Client: What is the target, and where does the binder sit on it?

Consultant: It is a PIG-L family deacetylase from Pseudomonadota. The site is mostly loops with a few helical residues, and the binder is a 77-residue minibinder. Every structure and outcome here is a computed prediction, and none is an assay measurement.

Client: The target sequence is: MKAAVLHGILRSLPVAPLSAIVPGTALILAPHADDESLGCGGLIAACCAAGRPPVVVILSDGVGSHPRSPTWPAPRLRAQRRHEALRAVSSLGLAAGRLFFLDLPDTAVPHAGPVFEQGVRQIAQICRDHGCGVVLAPWRGDPHCDHEAAWKMAVAVQGRCGGGLLAYPVWGWLLAAGVDVDHERPVGMRLDIAPYRAAKARAISMHESQYGDLITDDPTGFRLPGTLLEALVTDFEVFVRP

The starting binder is: MSFETAKLMLAILIDQLMEENPELDELYERLEESEDEKEVLEAIDELFSKIDSGKVSTKNFNFSYFLNSLARFRREQ

The two are predicted to dock like this:
Amino acid sequence: MKAAVLHGILRSLPVAPLSAIVPGTALILAPHADDESLGCGGLIAACCAAGRPPVVVILSDGVGSHPRSPTWPAPRLRAQRRHEALRAVSSLGLAAGRLFFLDLPDTAVPHAGPVFEQGVRQIAQICRDHGCGVVLAPWRGDPHCDHEAAWKMAVAVQGRCGGGLLAYPVWGWLLAAGVDVDHERPVGMRLDIAPYRAAKARAISMHESQYGDLITDDPTGFRLPGTLLEALVTDFEVFVRP
Amino acid sequence: MSFETAKLMLAILIDQLMEENPELDELYERLEESEDEKEVLEAIDELFSKIDSGKVSTKNFNFSYFLNSLARFRREQ
């Protein structure tokens, strides 16, 4: 289907209450520090406000965003992105003990093999320790290699722990209207996050290395596009069924 | 990564580059019509050829890791 048709369907998905989206505790897989706020910032805030805080697992170390910065070598950038993620989820009401880091290589999150299987076992243990009832990960059609890998991990974790599986789009919103997407018509739900929209925007802004002007000495370094923020910082969040 | 993921990453990349490189319109249209892996690989090769020859500028392009990921994907094919 054309990306414009896909976007129209996603924006028209039925609104559902939080309890229908998250039975029990949500386990949110984020390929990079910022994806949890971009895709699920409203969900995180809503869960915390309801007294059912989620668990968030950041898969990669995020050091691929500014590979040419002389003042932000990989160890410094890794530490900064970890700090930003902690600030972001804290601003949404999530305790630090509910945020986990796997430190897998950015742009090279494994899709299979021993490192992938070890990552799946670690996430499955976190899932069991917190009684998680649904796994959330980037949508399998989300156009990023690490998002594709995260979806494969989520499927494997769900296979070990049971419960539900839901997808959240991130990069898929940037697909131009005429692009063909090899996808079945999506089914799923939207969460009304109007009460939490401002909190979501603040959490995204805490990712200063990705959002703002913190790193200025890599002219090719990543910066969150305004058009992506316009698509994601709305009154709704979208959750697609597999 | 899968060819579908590579195709969609390439589509975002070309769309972001088109603001300063309008000559990419033809490559973009061919990518939209592409249905097989060979066409995706040819589109990647054409884009990187235009970058290497200086016909397409990537100065101040904030998606360098999309470029790097596609370059790695192409080498592995």
């Amino acid at each position: 289907m054309k990306a414009a048709v896909l976007h129209g369907i996603l924006r028209s998905l039925p609104v559902a209450p939080l309890s229908a989206i998250v039975p029990g505790t949500a386990l949110i897989l984020a390929p990079h520090a910022d994806d949890e706020s971009l895709g699920c910032g409203g969900l995180i805030a809503a869960c915390c406000a309801a007294g059912r805080p989620p668990v968030v697992v950041i898969l990669s170390d995020g050091v691929g965003s500014h590979p040419r910065s002389p003042t932000w070598p990989a160890p410094r950038l890794r530490a900064q992105r970890r700090h930003e993620a902690l600030r972001a989820v804290s601003s949404l009401g999530l305790a630090a003990g509910r945020l986990f880091f796997l430190d897998l290589p950015d742009t090279a999150v494994p899709h299979a093999g021993p490192v992938f299987e070890q990552g799946v076992r670690q996430i499955a243990q976190i899932c069991r320790d917190h009684g998680c009832g649904v796994v959330l990960a980037p949508w399998r059609g989300d156009p990023h290699c690490d998002h594709e890998a995260a979806w494969k991990m989520a499927v494997a974790v769900q296979g070990r722990c049971g419960g539900g599986l839901l997808a959240y789009p991130v990069w898929g919103w940037l697909l131009a209207a005429g692009v063909d997407v090899d996808h079945e018509r999506p089914v799923g739900m939207r969460l009304d996050i109007a009460p939490y929209r401002a909190a979501k925007a603040r959490a995204i802004s805490m990712h200063e290395s990705q959002y703002g002007d913190l790193i200025t000495d890599d002219p090719t370094g990543f910066r969150l596009p305004g058009t992506l923020l316009e698509a994601l910082v709305t009154d709704f969040e979208v959750f697609v069924r597999p | 990564m899968s060819f579908e993921t590579a195709k969609l990453m390439l589509a975002i990349l070309i769309d972001q580059l088109m603001e300063e490189n309008p000559e990419l319109d033809e490559l973009y249209e061919r990518l939209e019509e592409s249905e097989d892996e060979k066409e995706v690989l040819e589109a990647i090769d054409e884009l990187f050829s235009k970058i290497d020859s200086g016909k397409v500028s990537t100065k101040n392009f904030n998606f360098s890791y999309f470029l790097n990921s596609l370059a790695r994907f192409r080498r592995e094919q």

How do they meet?

Consultant: Binder helix 1 lies across target Pro143, His144 and Leu175, while binder Ser2 and Thr5 hydrogen-bond to target Glu148. Binder helix 4 and the preceding loop meet target Thr107, Trp171 and the loop around Phe222. This design is our first reference.

Client: Does the binder bind the target better with T5N+S64N?

Consultant: No, it is predicted to bind worse, so the reference stays. Binder Asn5 keeps the hydrogen bond to target Glu148 and adds one to the Arg140 backbone, but leaves His144. Binder Asn64 loses serine's bond to the target Thr220 backbone, and binder Ile12 and Asn62 lose packing. The smaller hydroxyl side chains may fit better, though neither swap is isolated.

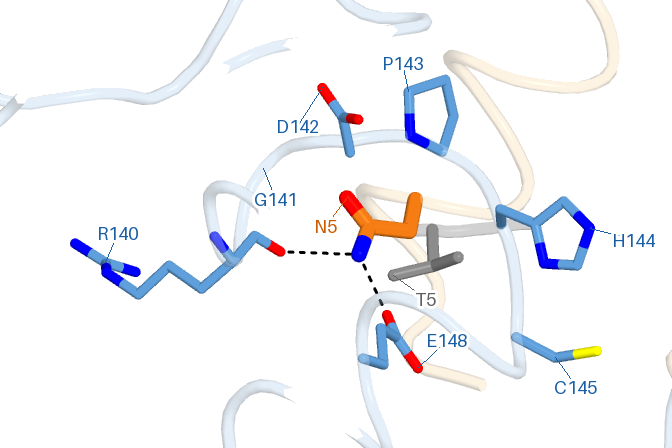
T5N near target Arg140, His144 and Glu148, with the old side chain gray, the new one orange and target residues blue. Here and below, any dashes link polar atoms that lie close in one sampled model; only those that persist from model to model count as bonds in the text.

Client: What consequence does T5H+F61H have for binding?

Consultant: Predicted binding becomes far weaker, and the variant is dropped. In the reference, binder Thr5 nestles against target Pro143 and His144, whereas binder Phe61 only grazes target Pro219 and Thr220. A ring may crowd threonine's place, but the variant has no reliable placement to confirm that.

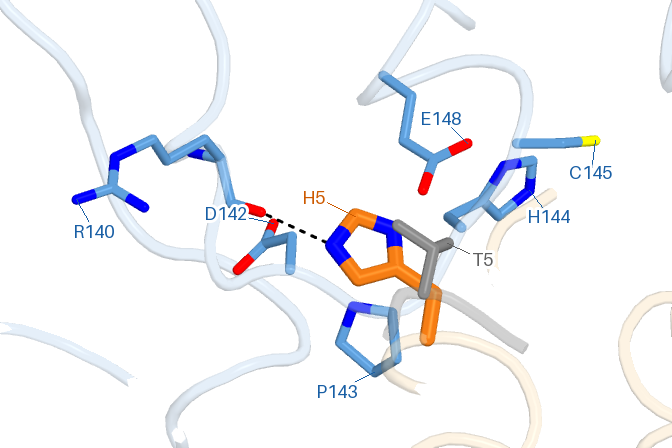
T5H beside target Pro143, His144 and Glu148.

Client: Does M1R+M9D give better affinity than the reference has?

Consultant: No, far poorer predicted affinity, so both methionines stay. Binder Met1 rests on target Cys145, and binder Met9 on target Pro143 and His144. How the variant docks is uncertain. Burying charges where those nonpolar chains lie is plausibly costly, though either swap could be responsible.

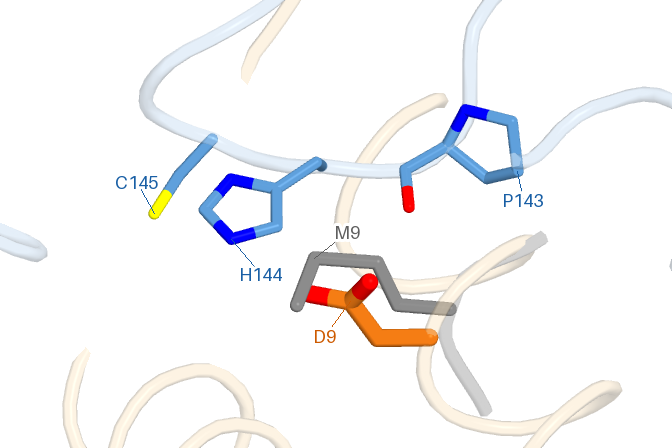
M9D laid onto the reference pose, near target Pro143, His144 and Cys145.

Client: Is N60G+F61V a gain or a loss for binding, in your view?

Consultant: Seemingly a loss, as modelled, and we leave it behind. Binder position 60 loses its faint touch on target Pro219, while binder Val61 stays as peripheral as phenylalanine. Binder Asn62 gains target Phe222, but binder Leu8 loses target Val181. These small shifts do not clearly explain the result.

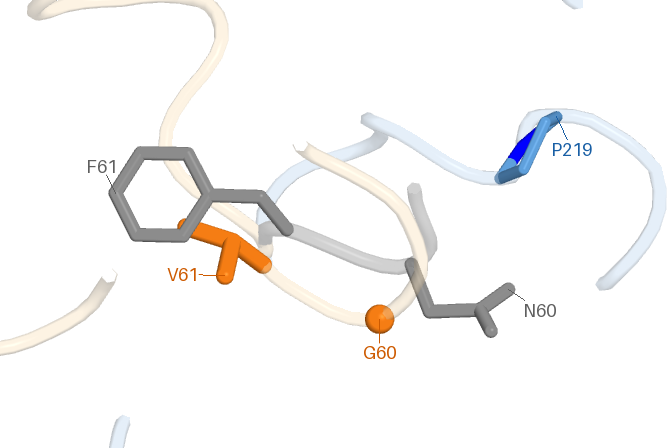
N60G and F61V near target Pro219.

Client: Does the binder bind better with Y65T?

Consultant: Yes, better in the prediction, and this becomes the reference. Binder Tyr65 contacts target Ser65, Thr107, His144 and Phe222, of which threonine keeps only Ser65. The contacts alone do not explain the gain, though it belongs to this swap. Perhaps the bulky ring fits awkwardly between these loops.

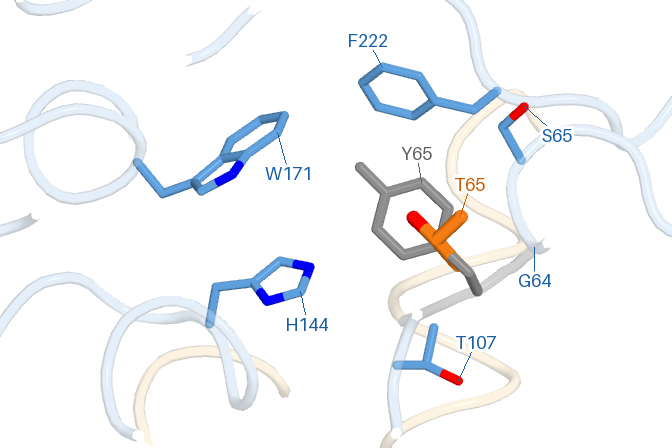
Y65T among target Ser65, Thr107, His144 and Phe222.

Client: What does L8K+Y28S+F66L do to binding?

Consultant: Computed binding becomes far weaker, with no dependable docked arrangement, so the reference holds. There, binder Leu8 sits against target Pro143 and Leu175, binder Phe66 meets target His144 and Trp171, and binder Tyr28 is marginal. A charge on a greasy patch or the loss of aromatic packing could each hurt, but the effects cannot be separated.

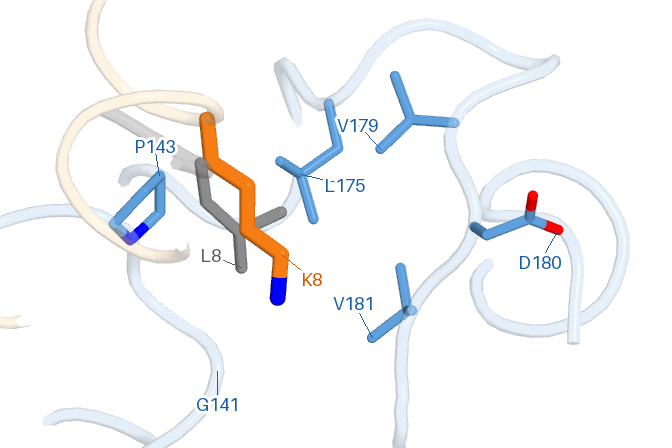
L8K near target Pro143, Leu175 and Val181.

Client: Does Q16F+N68Q improve on the reference's affinity?

Consultant: Yes, better affinity is predicted, and both swaps carry forward. Binder Gln16 has no lasting contact, whereas phenylalanine reaches the nonpolar target residues Leu174 and Pro225. Binder Asn68 merely brushes target Pro67, while the longer glutamine hydrogen-bonds to the target Gly64 backbone. Together these apparently outweigh binder Ser64 losing its packing on target Thr220 and binder Arg72 losing its bond to the target Thr107 backbone.

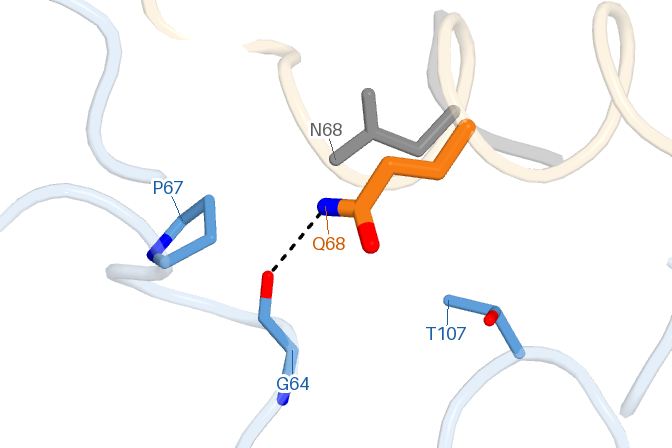
N68Q near target Gly64, Pro67 and Thr107.

Client: Would you call K59E a gain or a loss?

Consultant: Seemingly neither; the prediction is a wash, and lysine stays. Neither side chain at binder position 59 holds onto the target, which may be why reversing the charge matters little. Binder Arg72 regains its bond to the target Thr107 backbone without evident benefit.

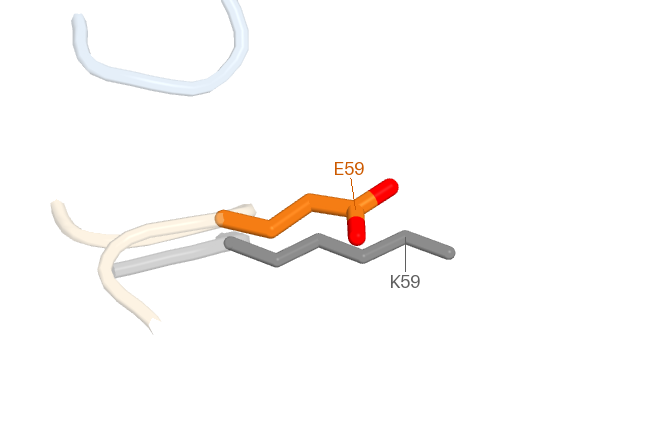
K59E, with no target residue close enough to draw.

Client: Does the binder bind better with F61W+F63Y?

Consultant: No, worse as computed, so neither swap is kept. Binder Phe63 lies against target Trp171, Phe222 and Pro225, but tyrosine gives those up and only skims Thr220. Binder Trp61 remains at the fringe. The added hydroxyl may suit that hydrophobic patch poorly, although the tryptophan could contribute.

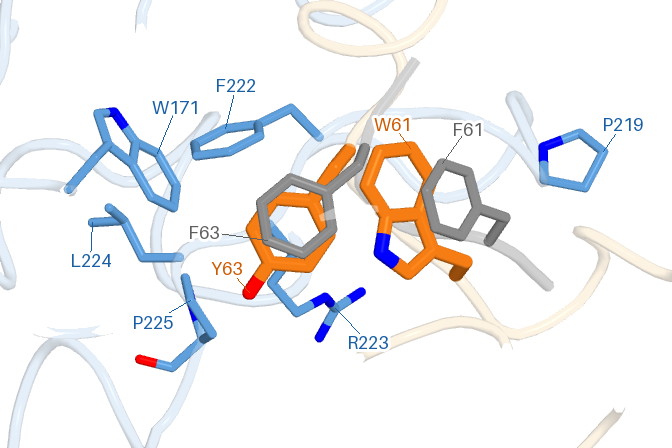
F61W and F63Y near target Trp171, Pro219, Phe222 and Pro225.

Client: What consequence does A11L+N62G have?

Consultant: Binding is expected to become stronger, making this the reference. Binder Leu11 packs against target Val179, which alanine scarcely reaches. Binder Gly62 loses asparagine's packing on target Arg223 but keeps their backbone-to-backbone hydrogen bond. New bonds join binder Asn60 to the target Pro219 backbone and binder Ser64 to the target Phe222 backbone, while binder Glu4 slips off target Asp182. Added hydrophobic contact and a more adaptable loop may both help.

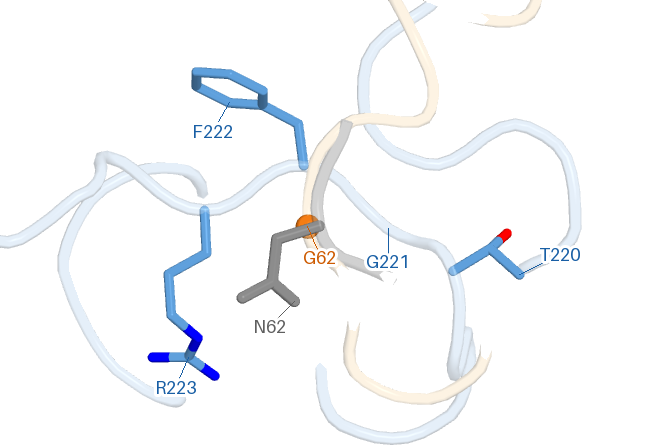
N62G beside target Thr220, Phe222 and Arg223.

Client: On this new reference, does K59E give better affinity?

Consultant: No, about equal predicted affinity, and it is not adopted. Binder Lys59 now grazes target Pro219, and glutamate loses even that. So faint a contact appears dispensable.

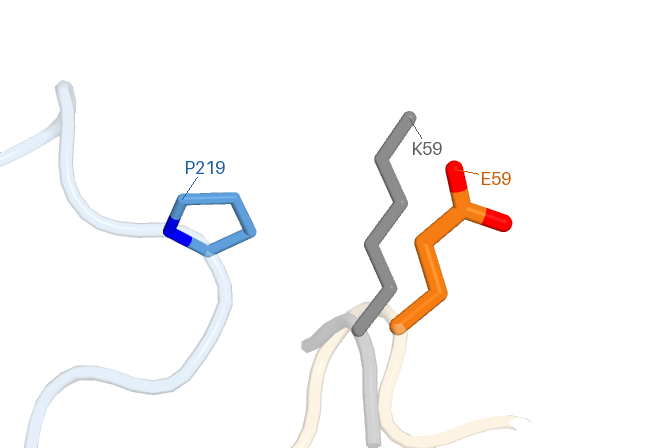
K59E near target Pro219.

Client: Is E4K+D15Q+S69A a gain or a loss, in your view?

Consultant: Seemingly a gain in modelled binding, and it becomes the reference. Binder Lys4 forms a salt bridge with target Asp182, where glutamate puts like charges together. Binder Gln15 hydrogen-bonds to the target Leu174 backbone, whereas aspartate hardly reaches Ala176. Binder position 69 stays marginal, and binder Ile12 loses target Leu174. The new polar pairings are the likely cause, though no swap earns the credit alone.

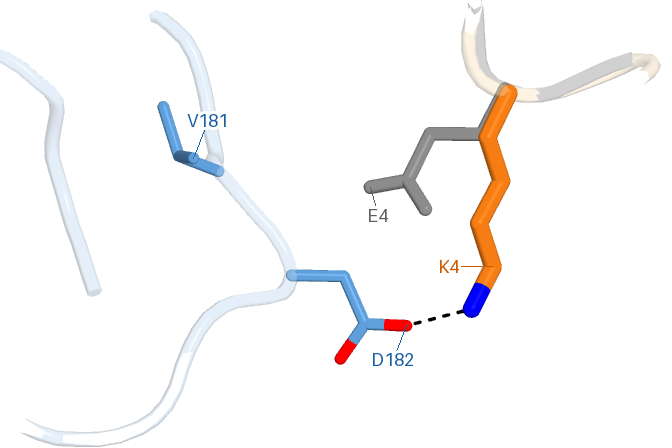
E4K beside target Val181 and Asp182.

Client: Does the binder bind better with D45S+K59E+F63M?

Consultant: No, about the same in the prediction, so the reference stands. Binder position 45 makes no steady contact either way, and position 59 stays peripheral. Binder Met63 keeps target Trp171 but loses Pro225, while binder Ser64 picks up packing on target Thr220. Another nonpolar side chain seems tolerable in place of the phenylalanine.

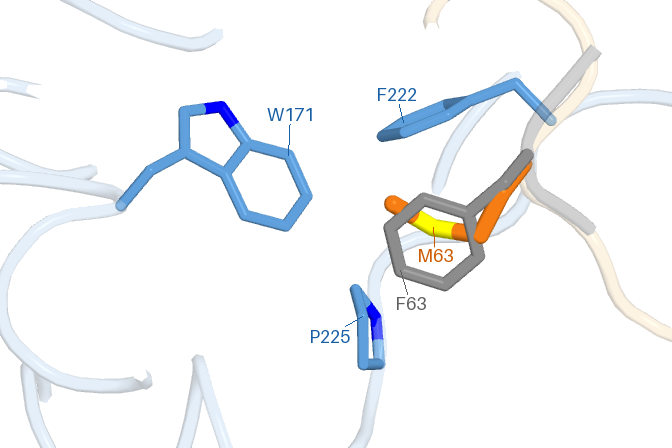
F63M near target Trp171, Phe222 and Pro225.

Client: How does F63D+F66Y affect binding?

Consultant: Predicted binding becomes weaker, and both phenylalanines stay. Binder Asp63 trades target Trp171 and Pro225 for Phe222. Binder Tyr66 keeps target His144 and bonds to the Pro143 backbone, but also leaves Trp171. In the binder, Ser64 gains contacts while Thr65 and Gln68 lose some. The new hydrogen bonds probably cannot repay uncovering the target's tryptophan.

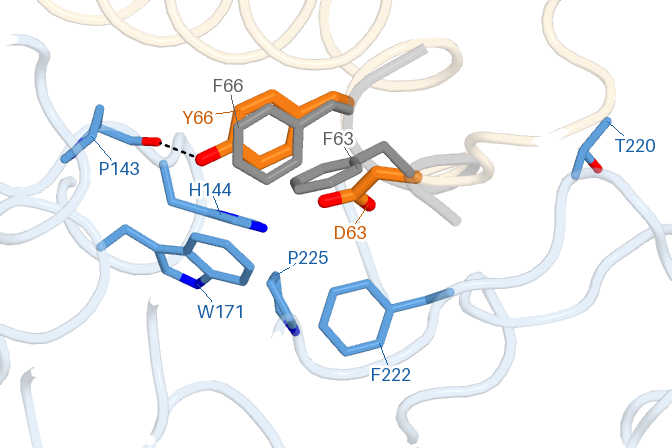
F63D and F66Y near target Pro143, His144, Trp171 and Phe222.

Client: Does L8N+T58P give better affinity than the reference has?

Consultant: No, computed affinity is about equal, so neither swap carries forward. Binder Asn8 keeps target Leu175 but loses Pro143. Binder Pro58 settles against target Thr220, which threonine only brushes, and binder Ile12 regains target Leu174. The gains may offset the loss, or each change may matter little.

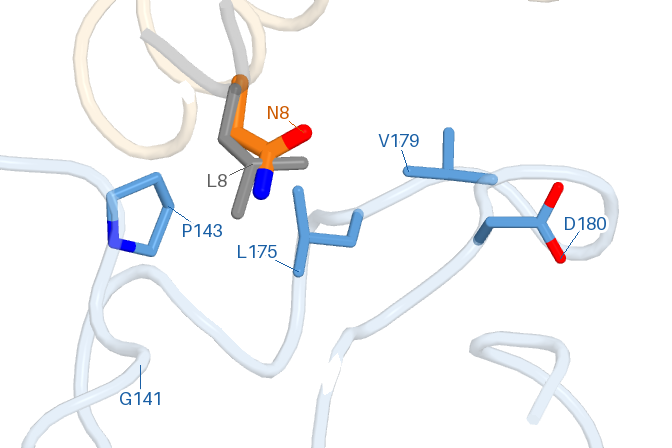
L8N near target Pro143, Leu175 and Val179.

Client: Which design is best overall?

Consultant: The one carrying E4K+A11L+D15Q+Q16F+N62G+Y65T+N68Q+S69A. It is predicted to bind far better than the start, with a confidently modelled interface. Its sequence is: MSFKTAKLMLLILIQFLMEENPELDELYERLEESEDEKEVLEAIDELFSKIDSGKVSTKNFGFSTFLQALARFRREQ

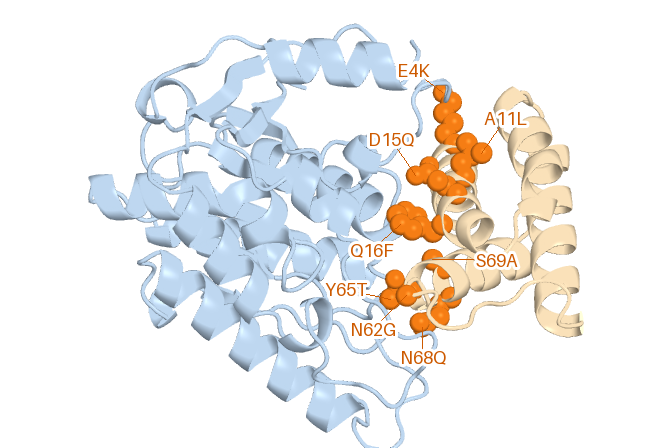
The whole final complex, with the target pale blue, the binder pale orange and side chains that differ from the start as orange spheres.

Client: So what does this target want from a binder?

Consultant: The predictions favor a nonpolar center. Binder Leu8, Met9 and Ile12 gather on target Pro143, binder Leu11 covers target Val179, and binder Phe16 reaches target Leu174 and Pro225. Binder Phe63 and Phe66 cover target Trp171. Methionine at binder position 63 and asparagine at 8 appear tolerated, at least alongside their accompanying swaps.

Around that center, they favor matched polar groups: binder Ser2 and Thr5 toward target Glu148, binder Lys4 toward target Asp182, and binder Gln15, Gln68 and Arg72 reaching the target's backbone. They also favor small residues in the binder at 62 and 65, though threonine over tyrosine at 65 is the only gain traced to a single swap.

They disfavor variants with larger side chains at binder position 5, charges at 1, 8 or 9, polar groups at 63, or replacements for Phe61 or Phe66, all inferred from combined swaps. Reversing the charge at binder position 59, at the edge of the interface, brings no predicted benefit.